# Reading a minibinder's interface with LptC, one mutant at a time

The starting design is a helical minibinder of 71 residues, modelled against LptC, the periplasmic protein of the LPS export ABC transporter, from a Flavobacteriales bacterium.

Target: MRTIGILSILTLLLASCSSNRMLFTVDTKQMIEKAGVQVSQVQFYNSEEIVLARQISKEEVKVAEGKVRIENGRNIEEIIIPANTPGICEMNDEKTLKVSFDSGDGKSIPFLVERRNDMVVEGSYFKIGAKEWTRSDRGRRIGKLDYEGNIYNIVRGSEARLMIDKATLNKVNRKTKVAKGRKL

Starting design: SEIMKKVVDLVKNDPGPPSDIAKKVIRLLMGVSDLQEAKRIVRAAIKNTSDDDMLLKQQLYNVLGALNELD

Structure prediction before any mutation:
């Protein structure tokens, strides 16, 4: 039965969503902006765990902010952003939202409008972006992005997307312009 | 039109989380149409939804996005 295949695909796309969260679309961004709400005022969440990793020197281990582990005799610094971590958009344009999930300079992660056949279509999500994408020896896609002035590999979360709460849209809908009155 | 009304009613009235609602809508549509017709029905529902009902529109756009992933 093909039902298992459909459920598996839907689970992968929506597996990290909380009970009140949904994937953020380019269309919803437009609706929010038309209502006069800035994207910087929107609470975002990531749909998947994101793990950024880079090799560091022995000297760097002492000042590493991320989790340091040893792999094949190399020191690996990992930055882990669990699924459903709250984030704030720090910069946006028509195609990109840069969202930080942690305080500090240089901690924003780009999320790009997904394209289908080189076109942005209705319902397009914002997915984690990278400077370049390569394949590892095991066939996984490995992206590279800047984080805190260093280049990290995206070792997990290459399909991470932005989500919002349903309540955000209720707040936008309830925006009421109350007349201030005019004194004589 | 009848299928579109069922989609809208499901999205509006199901108390479940958005991910479960999206799965139910897609299951309904793919049970009675092909993928391209399913997208057409959801687009029509979006067009018939007032811009003032942002939550319903966002939920329908989420369904459309999920249908695009099946393509």
């Amino acid at each position: 039965m093909r039902t298992i295949g459909i459920l598996s695909i839907l689970t992968l796309l929506l597996a990290s969503c909380s009970s009140n969260r949904m994937l953020f679309t380019v269309d919803t961004k437009q609706m929010i902006e038309k209502a006069g709400v800035q994207v910087s005022q929107v609470q975002f969440y990531n749909s998947e765990e994101i793990v950024l990793a880079r090799q560091i020197s022995k000297e760097e281990v002492k000042v590493a902010e991320g989790k340091v582990r040893i792999e094949n005799g190399r020191n690996i610094e990992e930055i882990i952003i669990p699924a459903n971590t709250p984030g704030i958009c720090e910069m946006n344009d028509e195609k990109t939202l840069k969202v930080s999930f942690d305080s500090g300079d240089g901690k924003s992660i780009p999320f790009l409008v997904e394209r289908r056949n080189d076109m942005v279509v209705e319902g397009s999500y914002f997915k984690i972006g990278a400077k370049e994408w390569t394949r590892s020896d095991r066939g996984r896609r490995i992206g590279k992005l800047d984080y805190e002035g260093n280049i990290y590999n995206i070792v997990r979360g290459s399909e991470a997307r932005l989500m919002i709460d349903k309540a955000t849209l209720n707040k936008v809908n309830r925006k009421t312009k109350v007349a201030k009155g005019r004194k004589l | 039109s009848e299928i579109m009304k069922k989609v809208v009613d499901l999205v509006k009235n199901d108390p479940g989380p958005p991910s479960d609602i999206a799965k139910k809508v897609i299951r309904l549509l793919m049970g009675v149409s092909d993928l391209q017709e399913a997208k057409r029905i959801v687009r029509a529902a979006i067009k018939n939804t007032s811009d003032d009902d942002m939550l319903l529109k966002q939920q329908l756009y989420n369904v459309l996005g999920a249908l695009n992933e099946l393509d």

The binder makes most of its contacts through its fourth helix. Binder M54, L55, K57 and Q58 meet helical parts of the target, including T28, M31, K166 and L169. Binder N62 hydrogen-bonds to the backbone of target L23, in a short strand, while Y61 through E69 reach target loops bearing R116, E122, Y125 and R161. From neighbouring helices, binder P18 rests against target M22 and binder R43 pairs with target E122.

All structures and outcomes here are computed, with each effect inferred by comparing predicted complexes, and none is measured. Each mutant is built on the current lead, the best design so far, and judged against it.

## 1. R27E/D52Y/K57F

Binder R27 has no stable partner, D52 makes a backbone hydrogen bond to target N173, and K57 lies against target M31. How does this mutant bind compared with the starting design?

Result: It is predicted to bind more weakly.

Binder E27 meets target L14, Y52 trades its hydrogen bond for contact with target T176, and F57 stays on target M31. Binder P17 and P18 lose contacts, so the new packing may come at the expense of the original fit.

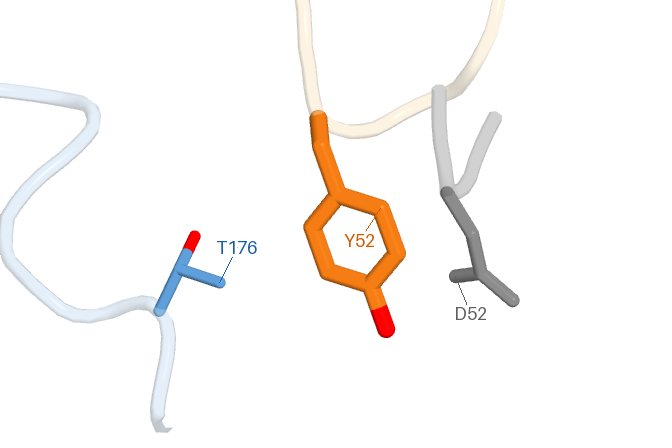
D52Y near target T176, with the old binder laid onto the new pose; in close-ups the old side chain is gray, the new one orange and target residues blue. The close-ups each come from a single predicted structure, whose polar contacts are dashed; a bond that most other predictions lack is treated as absent in the text.

## 2. P17S/N68Y/E69L

Binder P17 touches target S19, N68 hydrogen-bonds to target R116 and E122, and E69 forms salt bridges with target R116 and R161. Are these edits favourable or unfavourable?

Result: Unfavourable, according to the prediction.

Binder S17 loses contact, Y68 lies against target R116 and V121, and L69 against target Y125 and R161. Giving up polar bonds beside arginines is a plausible cost, though no edit is tested alone.

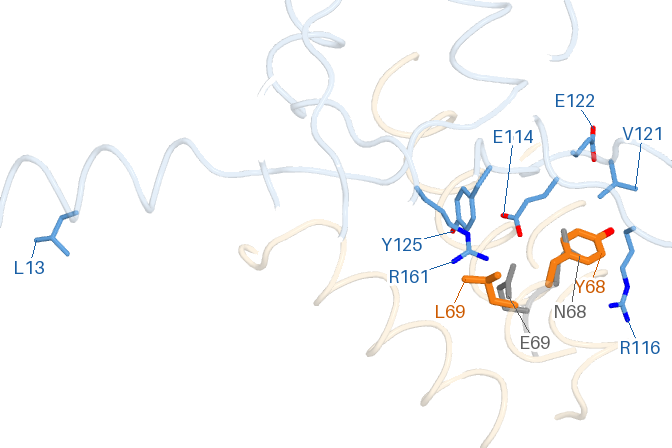
N68Y and E69L among target R116, V121, E122, Y125 and R161.

## 3. P18Y/S19D/R27D

Binder P18 rests against target N20, M22 and K166, while binder S19 and R27 have no lasting contacts. Should this mutant be a priority to make?

Result: Yes. Predicted binding rises, and it becomes the current lead.

Binder Y18 covers target M22, L23 and M163, and the pose shifts, bringing binder Q58 onto target M31 and E69 onto target Y125. An aromatic ring suits that greasy patch, but the aspartates may also contribute through charge or helix stability without touching the target.

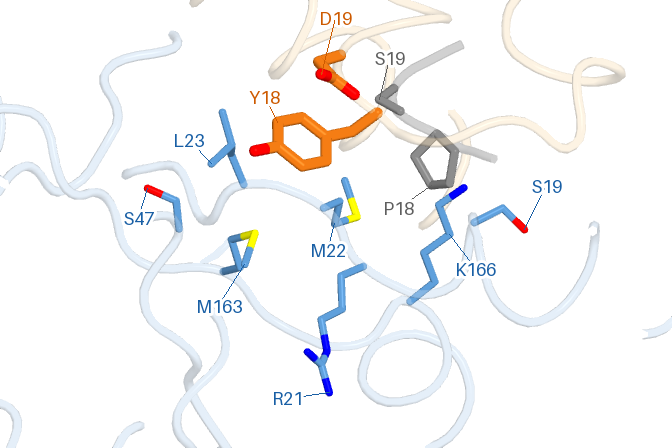
P18Y and S19D near target M22, L23, M163 and K166.

## 4. M54D/L55I/Q58R

Binder M54 nestles against target M31, V172 and N173, and L55 against target K166. Binder Q58 sits among target M22, T28, M31 and L169, hydrogen-bonding to T28. How do these edits alter the interaction?

Result: The modelled interaction is greatly diminished.

No reliable placement emerges, so there are no new contacts to read. Putting charges into a largely hydrophobic patch is a likely cause.

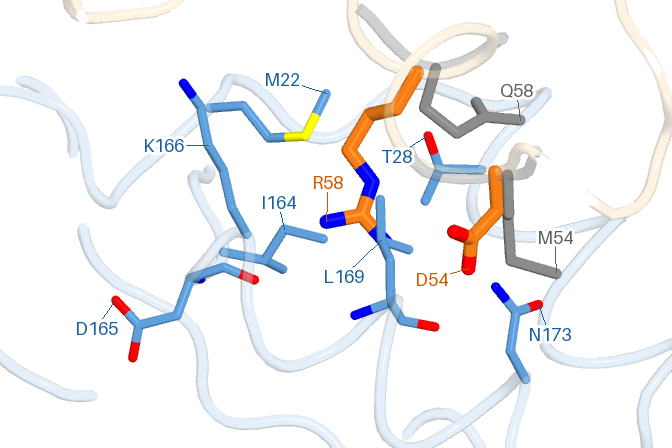
M54D and Q58R laid onto the earlier pose, near target M22, T28, L169 and N173.

## 5. P15T/Y61R/N62M

Binder P15 makes a backbone hydrogen bond to target S19, and Y61 lies across target D27 and E122. Binder N62 hydrogen-bonds to target L23 and Y125. Suppose all three change: what happens to binding?

Result: It is expected to weaken sharply.

The binder's position becomes uncertain. Arginine might seem suited to the nearby acids, but it lacks tyrosine's ring, and methionine cannot reproduce asparagine's side-chain hydrogen bonding. Either loss could matter.

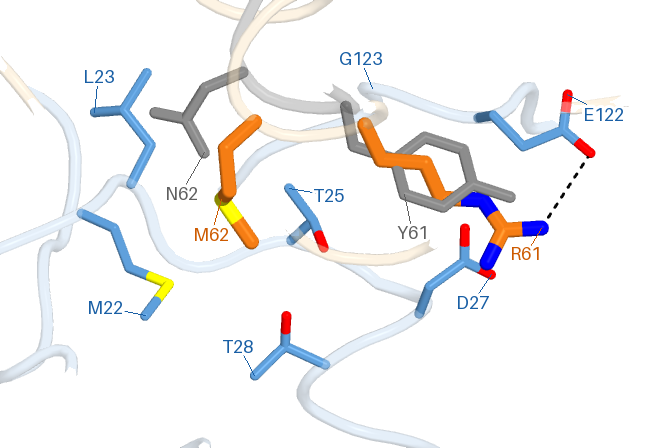
Y61R and N62M near target L23, D27 and E122.

## 6. Q58Y/N62Y/D71Q

Binder Q58 bonds to target T28, N62 to the backbone of target L23, and D71 only grazes target R116. Do these edits do anything to binding?

Result: Yes, they are predicted to weaken it greatly.

Again the complex has no dependable arrangement. Two bulky rings one helical turn apart may hold the helix away from the target.

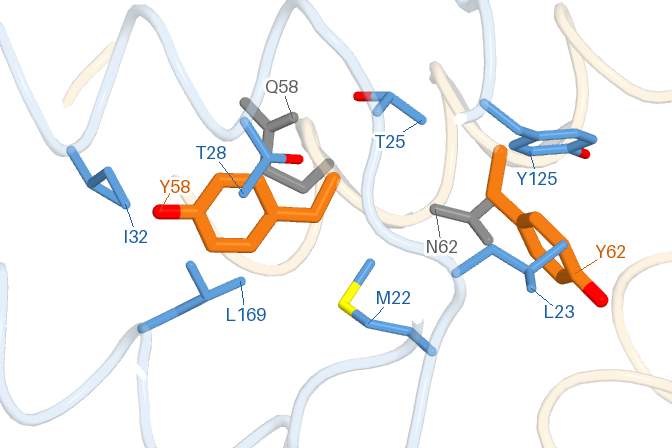
Q58Y and N62Y laid onto the earlier pose, near target M22, L23, T28 and Y125.

## 7. V25I

Binder V25, in the second helix, makes no consistent target contact. How does a mutant with one more carbon here bind compared with the current lead?

Result: More weakly, in the prediction.

Binder I25 also stays clear of the target, while Y18 leaves target L23 and gains a hydrogen bond to target K166. The effect may travel through the binder's own packing, but the contacts do not settle it.

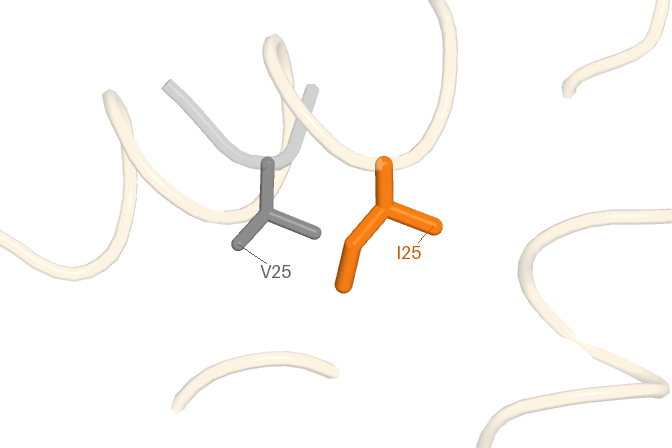
V25I, with no target residue close enough to draw.

## 8. G16H/P17N

Binder G16 and P17 form part of a loop that brushes target S18 and S19. Is replacing them favourable or unfavourable?

Result: The edits are computed to be unfavourable.

Neither new residue keeps a regular contact. Glycine permits unusual backbone angles and proline restricts them, so the original pair may shape the loop leading into binder Y18.

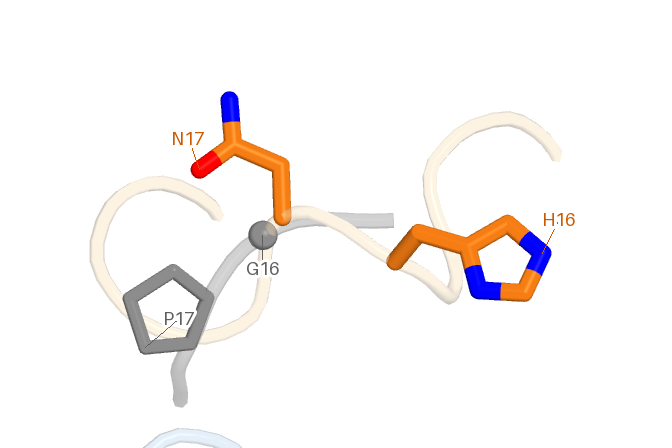
G16H and P17N, with the old binder laid onto the new pose and no target residue close enough to draw.

## 9. R43I

Binder R43 forms a salt bridge from the third helix to target E122. Does this mutant deserve priority?

Result: No. Predicted binding falls.

Binder I43 hardly reaches target E122. Since this edit stands alone, losing the charge pair is the simplest explanation.

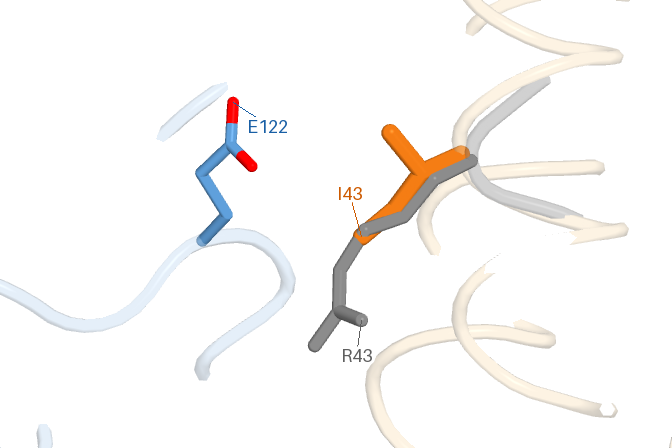
R43I beside target E122.

## 10. G16W/D51T/D52E

Binder G16 skims target S18, S19 and K166, while D51 and D52 lightly touch target M31 and N173, respectively. What do these edits do to the interaction?

Result: They diminish it greatly in the model.

Binder W16 only grazes target S19, T51 loses contact, and E52 makes a backbone hydrogen bond to target N173. Binder M54 and Q58 both slip off target M31. The loop edits may unsettle the fourth helix, though these modest contact changes do not fully explain so large a drop.

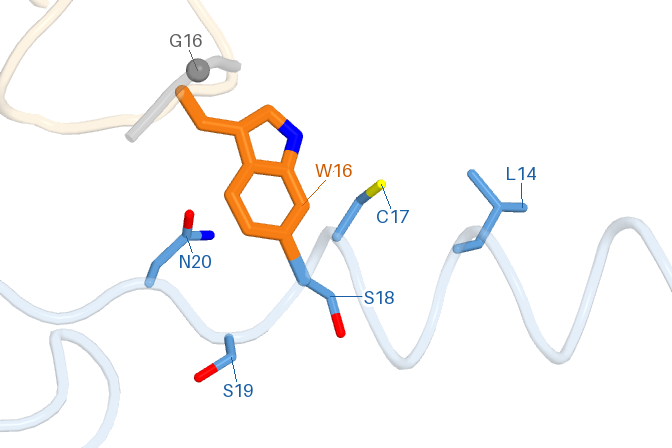
G16W near target S18, S19 and N20.

## 11. Q58A

Binder Q58 hydrogen-bonds to target T28 and contacts target M22, M31 and L169. Suppose it shrinks to alanine: what happens to binding?

Result: It is predicted to improve, making this mutant the current lead.

Binder A58 still touches target M22 and T28, while Q59 gains contact with target M22 and Y61 with target M31. A small, helix-favouring residue probably lets its neighbours settle in, outweighing the lost hydrogen bonds.

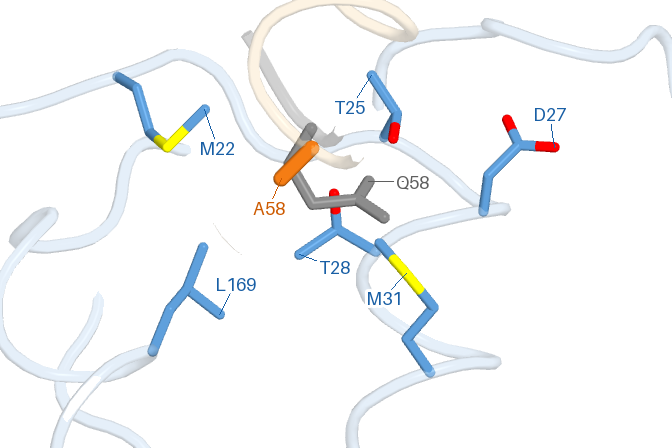
Q58A among target M22, T28, M31 and L169.

## 12. A58Y

Binder A58 sits against target M22 and T28. Does a tyrosine here affect binding at all?

Result: Yes, it weakens the predicted binding.

Binder Y58 hydrogen-bonds to the backbone of target M22 and L23 and reaches target I164 and L169, while binder E69 leaves target Y125. More contacts need not mean a better fit: accommodating the ring may disturb the rest of the helix.

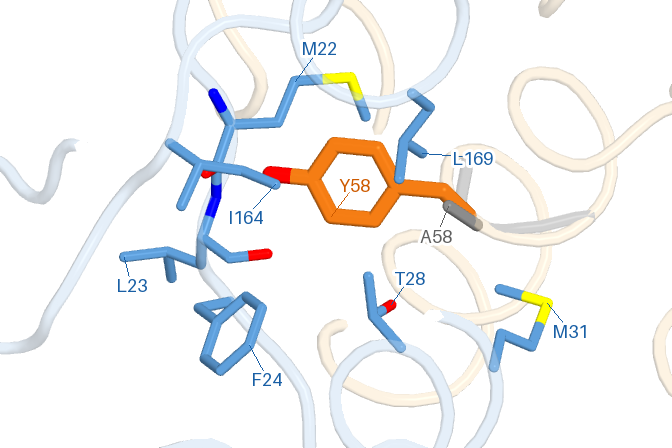
A58Y among target M22, L23, T28, I164 and L169.

## 13. A22M/N68Q

Binder A22 has no persistent partner, and N68 hydrogen-bonds to the backbone of target E122. How does this mutant's binding compare with the current lead's?

Result: It is predicted to bind more tightly and becomes the current lead.

Binder Q68 keeps the hydrogen bond and adds contact with target V121, binder M22 grazes target Y125, and binder D71 gains a salt bridge with target R116. Glutamine's extra reach may help, but the two edits cannot be separated.

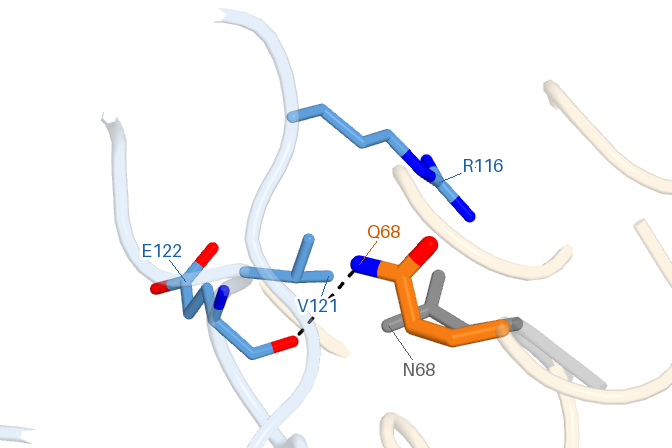
N68Q beside target R116, V121 and E122.

## 14. A58E/Y61I/G65A

Binder A58 touches target T28, Y61 spans target D27, M31 and E122, and G65 just meets target G123 and Y125. Is this combination favourable or unfavourable?

Result: Strongly unfavourable, the prediction says.

The model cannot place the binder with any certainty. A charge in a snug site, the loss of a ring and an added methyl close to the target's loop could each be responsible.

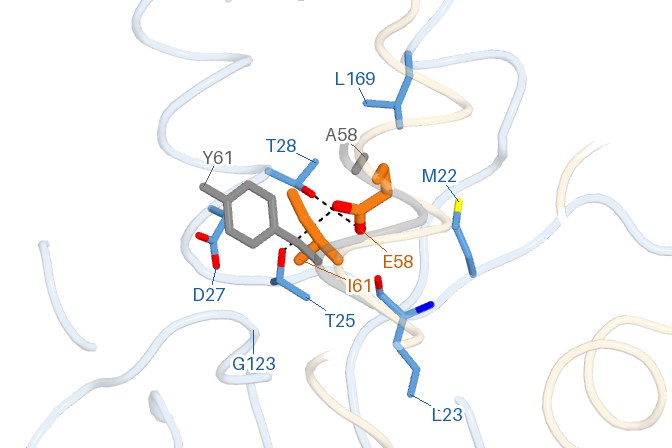
A58E and Y61I near target M22, D27, T28 and L169.

## 15. L55E

Binder L55 leans on target K166 and L169. Is this mutant one to prioritize?

Result: There is no particular reason to. Predicted binding is about the same, and the current lead stays.

Binder E55 lightly touches target K166, L169 and N170, and A58 regains contact with target M22. Attraction to the lysine may offset the lost packing, although no salt bridge appears.

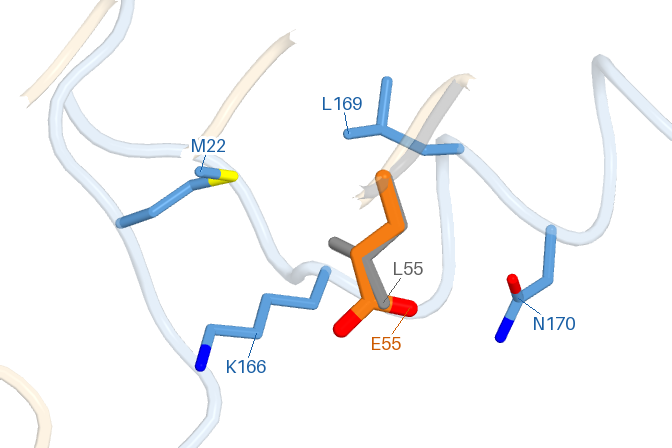
L55E near target K166, L169 and N170.

## The final design

The best design comes from mutant 13 and carries P18Y/S19D/A22M/R27D/Q58A/N68Q. Its interface is confidently modelled, and its predicted binding is far better than the starting design's.

Final design: SEIMKKVVDLVKNDPGPYDDIMKKVIDLLMGVSDLQEAKRIVRAAIKNTSDDDMLLKAQLYNVLGALQELD

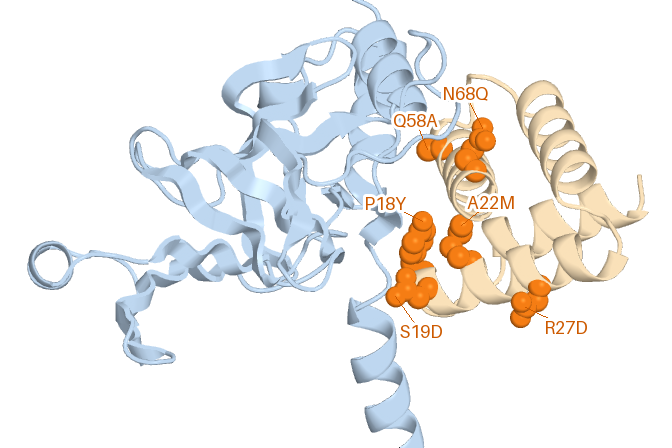
The final complex, with the target pale blue, the binder pale orange and side chains that differ from the start as orange spheres.

## What this target wants

The predictions favour a closely seated fourth helix. Single edits give the firmest lessons: alanine at binder position 58 beats both glutamine and tyrosine, arginine at 43 suits target E122, and position 55 accepts leucine or glutamate.

Grouped edits give more tentative support to hydrophobic M54 against target M31, L169 and V172, aromatic Y61 across target D27, M31 and E122, and N62 bonding to the backbone of target L23. They also favour binder Y18 over target M22 and L23, Q68 beside target V121 and E122, and acidic E69 facing target R161.

The predictions argue against crowding binder positions 58 and 62, combining new charges around 54 and 58, and replacing the G16 and P17 loop pair. Even binder V25, away from the target, fares better left alone than changed to isoleucine.